A phenylalanine stands out among the smaller hydrophobic side chains near the amino terminus of our target, an Actinomycetes lipoprotein with a Yx(FWY)xxD motif.

The target's sequence is: MLSRFRKTAALAALVMAFTVTACSSPSGGAGGGSDDSGGGAYASPSEEASTPADDAGAAELMVADSSLGEVVVDGEGMTLYMFDKDTQGSGASSCTGECLTNWPPLTTDGTPTLDGVTGEVGTITTADGSTQVTLNGWPLYYFAGDAAAGDVNGQGVGGVWWVLTSAGERMAG

The starting design, a minibinder of 74 residues, is: HHEEEKEEEIEEIIIEIYIVIYLYIILEMKYKIIMRALKGASKRMRRRATRIYYRLRRLLIKRYRKLMAELAAL

Co-folded model of the target and the binder:
Amino acid sequence: MLSRFRKTAALAALVMAFTVTACSSPSGGAGGGSDDSGGGAYASPSEEASTPADDAGAAELMVADSSLGEVVVDGEGMTLYMFDKDTQGSGASSCTGECLTNWPPLTTDGTPTLDGVTGEVGTITTADGSTQVTLNGWPLYYFAGDAAAGDVNGQGVGGVWWVLTSAGERMAG
Amino acid sequence: HHEEEKEEEIEEIIIEIYIVIYLYIILEMKYKIIMRALKGASKRMRRRATRIYYRLRRLLIKRYRKLMAELAAL
């Protein structure tokens, strides 16, 4: 009884503590690197080393947990899909016209990067001249029916749209 | 009396579900605000923000599913 609300209250505290400051860098591990602190947490340069933005407009592919398991998402956490009617590795997308209204392509202005995703990332040129990201030769899309990060509402639509595993493979289901 | 006790337990679970949903909405809003504030920041900072967001989101979804299972068991 009393522990039920304790767990929810702990989650509330964690959500409220999520701020821009929490993302910049926690100073090394808490505790006492009194031993010149350089013994571990300090030896490398400060966490403030900023590298130049490599590709400021480049798409990022990441892995996130979902109700379907681990799925490939973009850098803002929006779920990405593949289309069964595409031909893997063909260099072309079969989703055209009204299809693109519901399934916008994932585009990039630079070399896409991977975080937790295995497989071969690539690009193709769409009919309108945009550069669409591929993973293992599959062009990647959003679903217009997804409203927020973590939505997987496109899974199984029409029997031809599927999320991808962290290895960049079709997740049927 | 027994129906009243079961009804109270159901109400407590439903209240907690609403709280978790509210936290999820807050988390989504904070993530959007943080990512806009980090526009132009390094990829490391943006990636870290996204990892923190996904960790918290996963915890909230797990809590939500547990509460829904408890409700279904009544």

Every structure and binding effect described here comes from computation, and none has been measured. The starting design has no reliably predicted position on the target. It is our first baseline, meaning the best design so far, on which each mutant is built.

What happens with I13T/I52M/R58F, one mutation in the binder's first helix and two in its second? Predicted binding is stronger, and this mutant becomes the baseline. A defined complex appears, in which binder Thr13 hydrogen-bonds to target Arg4. The flexible, nonpolar Met52 lies against target Phe18, Ala22 and Cys23, while the ring of Phe58 covers target Asn102, Ala144 and Gly145. Any of the three could contribute.

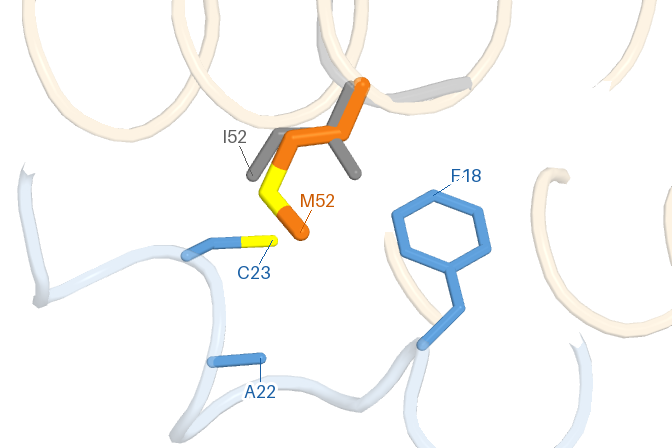
I52M beside target Phe18, Ala22 and Cys23, with the old binder laid onto the new pose, the old side chain gray, the new one orange and target residues blue. Each close-up shows one of several predicted models, with close polar atoms joined by dashes; only those that persist from model to model count as bonds in the text.

How does K30L/L60I/R65A fare? It scores far below the baseline and cannot be placed with confidence. Binder Lys30 rests on target Val15 and Phe18 and hydrogen-bonds to the backbone of Met16 and Phe18, bonds a leucine side chain cannot make. Alanine forfeits Arg65's salt bridge to target Glu98, and L60I reshapes a side chain touching target Leu11. The lost polar bonds are plausible causes.

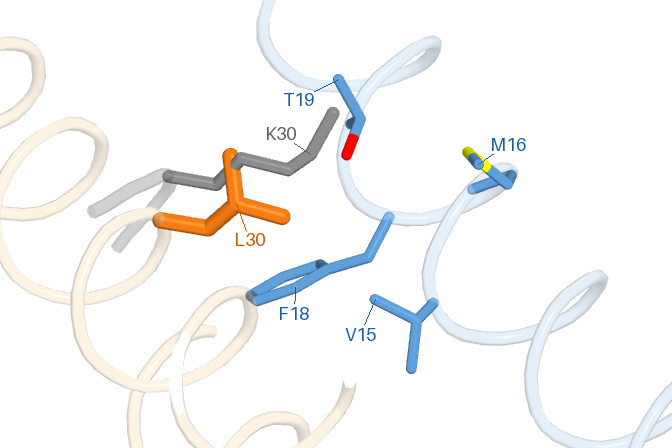
K30L with target Val15, Met16, Phe18 and Thr19.

Does E9N, removing a charge early in the first helix, matter? The score is about the same, so the baseline stays. Binder Glu9 lies against target Met1, whereas Asn9 only grazes target Arg4. Elsewhere, binder Arg51 gains a salt bridge to target Asp74, with no evident net benefit.

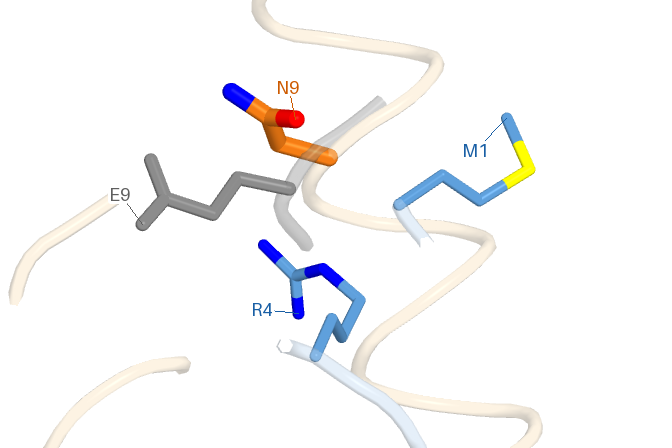
E9N with target Met1 and Arg4.

What about F58R/R63E in the second helix? This mutant is inferior by the score, and its placement is uncertain. It removes the ring lying over target Ala144 and Gly145. It also reverses the charge of binder Arg63, which hydrogen-bonds to target Thr8 and the Arg4 backbone and touches Leu11. Glutamate cannot replace arginine as a hydrogen-bond donor, though either mutation could be responsible.

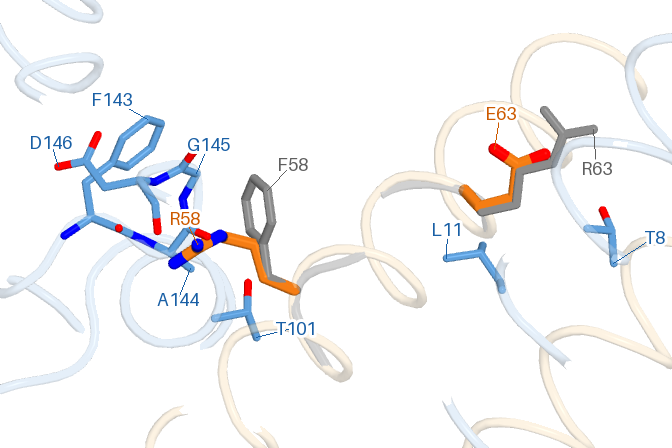
F58R/R63E laid onto the earlier design's pose, with target residues including Thr8, Leu11, Ala144 and Gly145.

Suppose we shorten one side chain in the second helix, with R44A? The mutant is predicted to bind more weakly, and no dependable complex emerges. Binder Arg44 only brushes target Glu76 in the baseline, so its contacts do not explain the result.

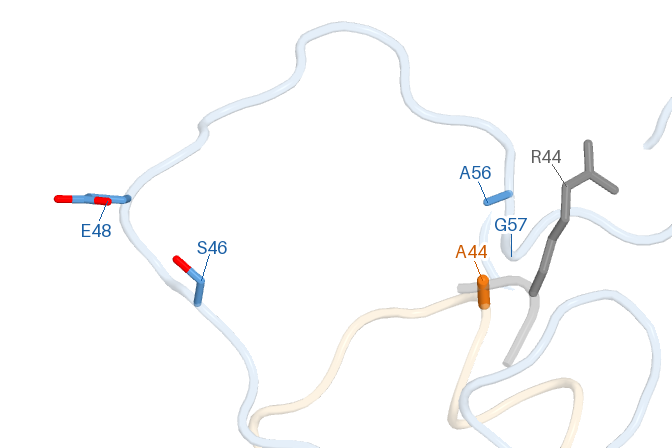
R44A with target Ser46, Glu48, Ala56 and Gly57.

What follows from I34Y/E70K, one mutation in each helix? Predicted binding is weaker, with no settled arrangement. Binder Ile34 fits against target Phe18, Thr19 and Val20, where tyrosine may be too bulky. Binder Glu70 forms a salt bridge with target Arg4, which lysine would be expected to repel. We cannot separate the two effects.

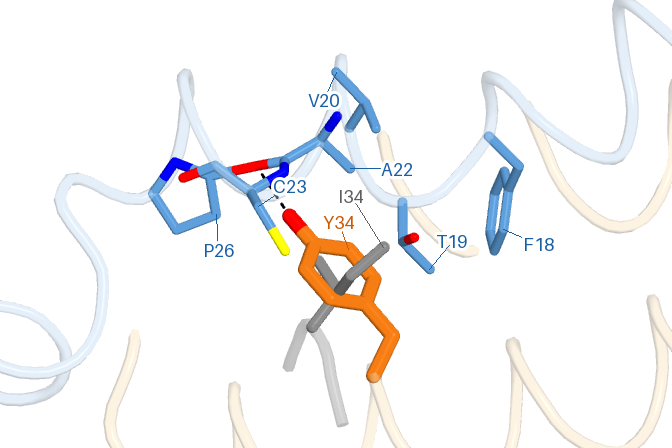
I34Y with target residues including Phe18, Thr19 and Val20.

And E12A/E16D/R47N? It scores below the baseline, and its position is unresolved. Binder Glu12 barely reaches target Arg4, and Arg47 just skims target Ala56 and Glu76. Glu16 does more, pairing with target Arg4, touching Phe5 and hydrogen-bonding to Thr8. Aspartate keeps the charge but is a carbon shorter, so lost reach is a reasonable, unproven explanation.

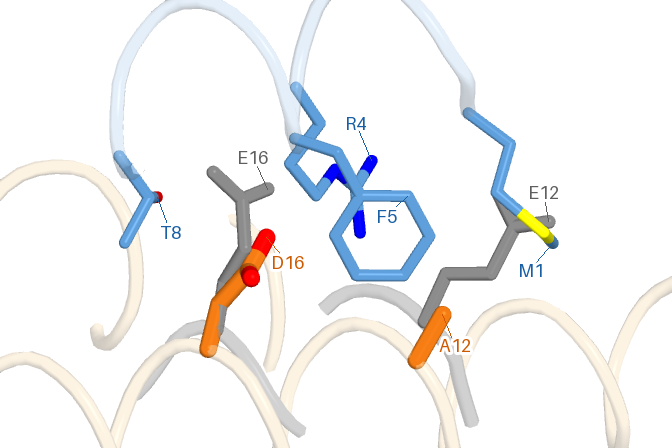
E12A/E16D with target Met1, Arg4, Phe5 and Thr8.

Where does M52I/F58Y land? It scores about level with the baseline and is not carried forward. Binder Ile52 still meets target Phe18 and Cys23, exchanging Ala22 for Gly29, and Tyr58 covers the same residues as Phe58. Elsewhere, binder Glu12 settles against target Arg4 while binder Arg51 leaves target Met78. The inference is that position 52 accepts either nonpolar side chain and position 58 either ring.

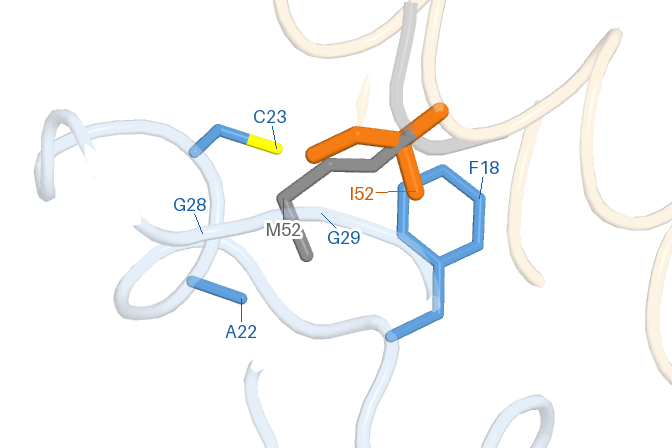
M52I with target Phe18, Ala22, Cys23, Gly28 and Gly29.

What does E12Q/K30L do in the first helix? It is inferior by the score and yields no trustworthy complex. Binder Glu12 has only a glancing contact with target Arg4, so suspicion falls on losing Lys30's hydrogen bonds to the target backbone. Both mutants containing K30L fall short, although neither tests it alone.

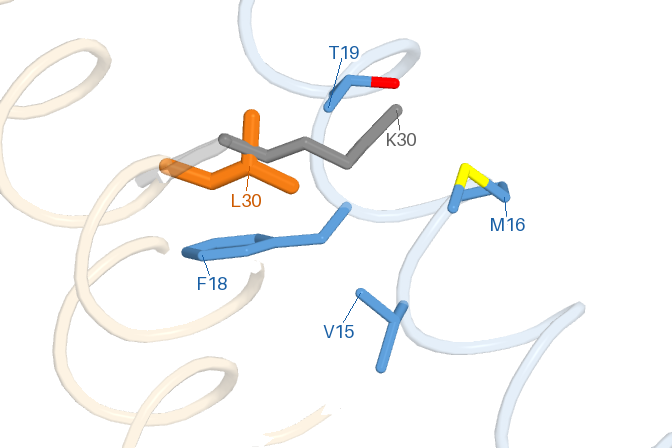
K30L beside target Val15, Met16, Phe18 and Thr19.

How does K66I, late in the second helix, turn out? Predicted binding is weaker, and the binder's placement becomes doubtful. Binder Lys66 sits near target Lys7, so removing one of two neighbouring positive charges might have seemed helpful. The contacts offer no reason for the decline.

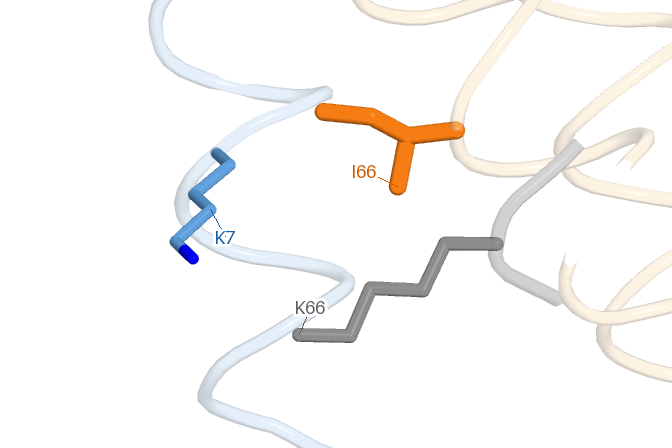
K66I with target Lys7.

Does exchanging isomers in the first helix, I19L, make a difference? Predicted binding is essentially unchanged, and Ile19 stays. Leucine, branched farther from the backbone, makes a lighter contact with target Thr8 than isoleucine does, while binder Lys43 picks up a contact with target Gly57.

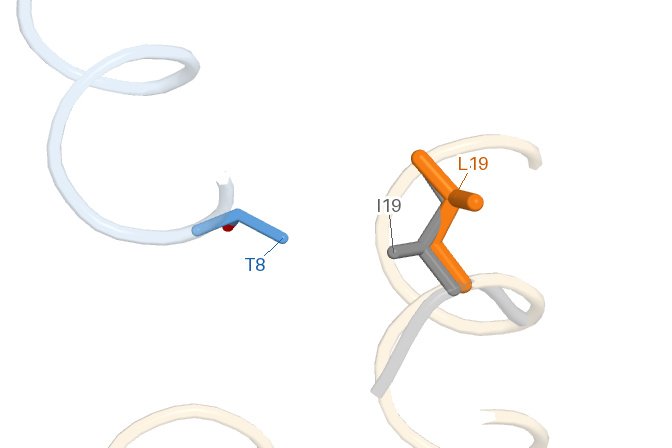
I19L with target Thr8.

What if two arginines in the second helix change, as in R55L/R65K? The mutant scores below the baseline, without a convincing fit. Binder Arg55 hydrogen-bonds to the backbone of target Ala144 and Gly145 and touches Ala147, and leucine's side chain has no donor for such bonds. Lysine preserves the charge with which Arg65 meets target Glu98, making R55L the likelier cause, though lysine's shorter reach could also matter.

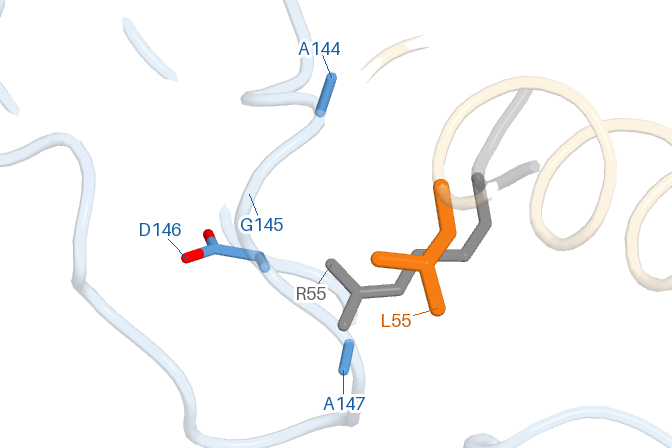
R55L with target Ala144, Gly145, Asp146 and Ala147.

What comes of K43G/R57H, in that same helix? It is superior by the score, and both mutations join the baseline. Binder Lys43 rests on target Ala56, whereas Gly43 merely grazes Gly57. His57 lies against target Thr101, which Arg57 hardly reaches. The compact ring may fit better there, but the credit belongs to the pair.

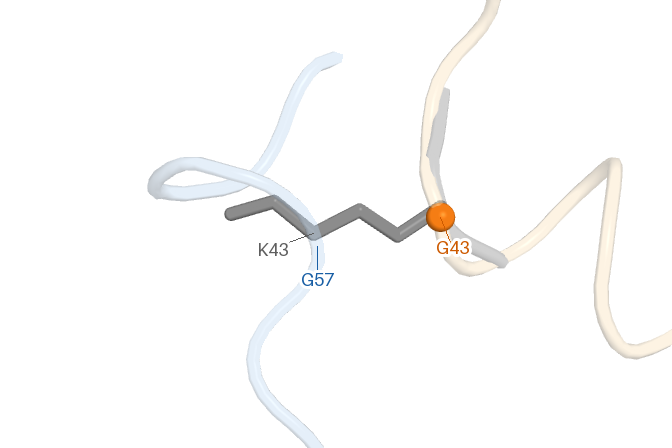
K43G near target Gly57, with the old binder laid onto the new pose.

How about R47Y/Y54W/R65H, also along the second helix? Predicted binding is far weaker, and the model finds no secure placement. Binder Arg47 now hydrogen-bonds to the backbone of target Gly57 and touches Ala59, Tyr54 sits on target Thr101 and Pro104, and Arg65 pairs with target Glu98. Tyrosine may miss the backbone bond, tryptophan may crowd its site, and mostly neutral histidine is a poor salt-bridge partner.

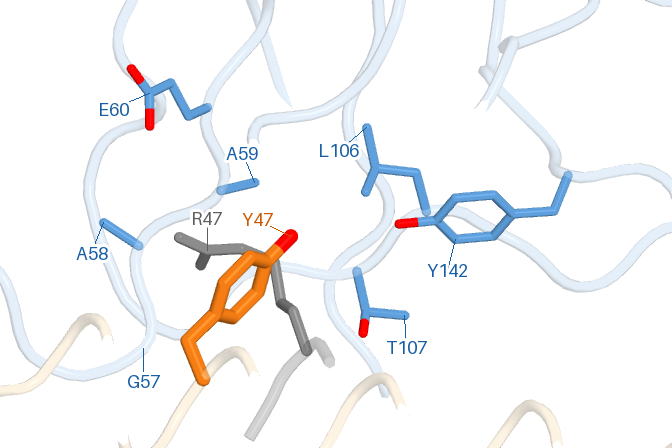
R47Y with target residues including Gly57, Ala59, Thr107 and Tyr142.

What does R55H do on its own? It is predicted to bind far more tightly and becomes the baseline. Before the mutation, binder Arg55 hydrogen-bonds to the backbone of target Gly145 and touches Ala147. His55 bonds to the backbone of Ala144 and Asp146 while lying against Gly145 and Ala147. A compact polar ring seems to suit this loop, offering hydrogen bonds that leucine cannot and less flexibility than arginine. Shifts around target Arg4 may contribute too: binder Glu12 gains packing there, Glu16 loses it, and Arg63's positive charge is no longer close by.

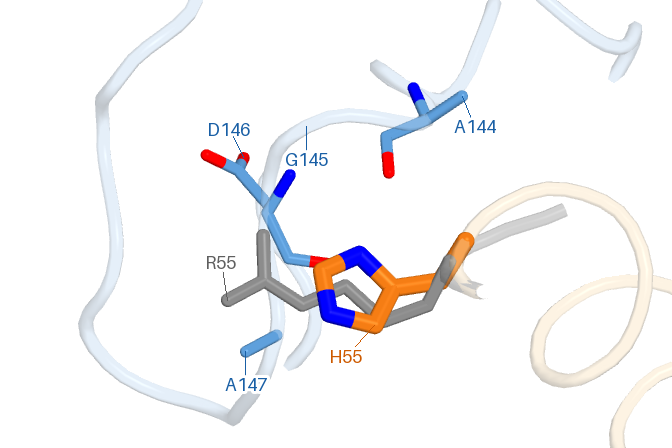
R55H with target Ala144, Gly145, Asp146 and Ala147.

The best design overall carries I13T/K43G/I52M/R55H/R57H/R58F. It scores far above the start, and its interface is confidently predicted.

Its sequence is: HHEEEKEEEIEETIIEIYIVIYLYIILEMKYKIIMRALKGASGRMRRRATRMYYHLHFLLIKRYRKLMAELAAL

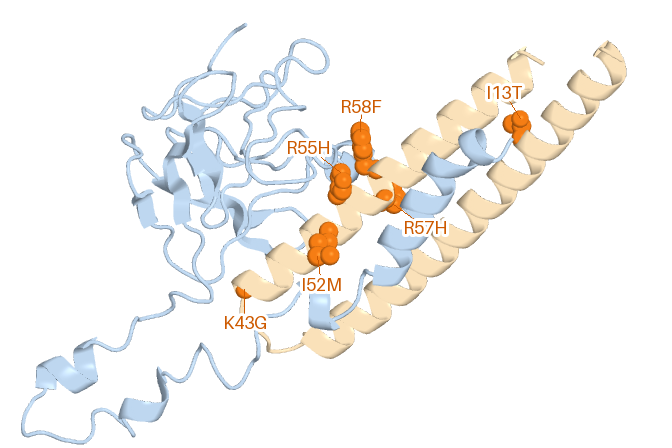
The whole final complex, with the target pale blue, the binder pale orange and side chains that differ from the start as orange spheres.

So what does this target want? The predictions most clearly favor histidine at binder position 55, bonding to the target loop from Ala144 to Ala147, with an aromatic ring nearby at 58. Around target Phe18 they favor nonpolar binder residues, including Leu27, Ile34, Leu56 and methionine or isoleucine at 52, with Lys30 reaching the backbone. Charged partners complete the modelled interface: binder Glu16 with target Arg4, and binder arginines 44, 48, 51 and 65 with target Asp55, Glu76, Asp74 and Glu98.

Binder positions 9 and 19 tolerate the mutations tried. The predictions disfavor R44A and K66I individually and, less certainly because other mutations accompany them, leucine at 30 or 55, charge reversal at 63 or 70, and replacing Arg47 or Arg65.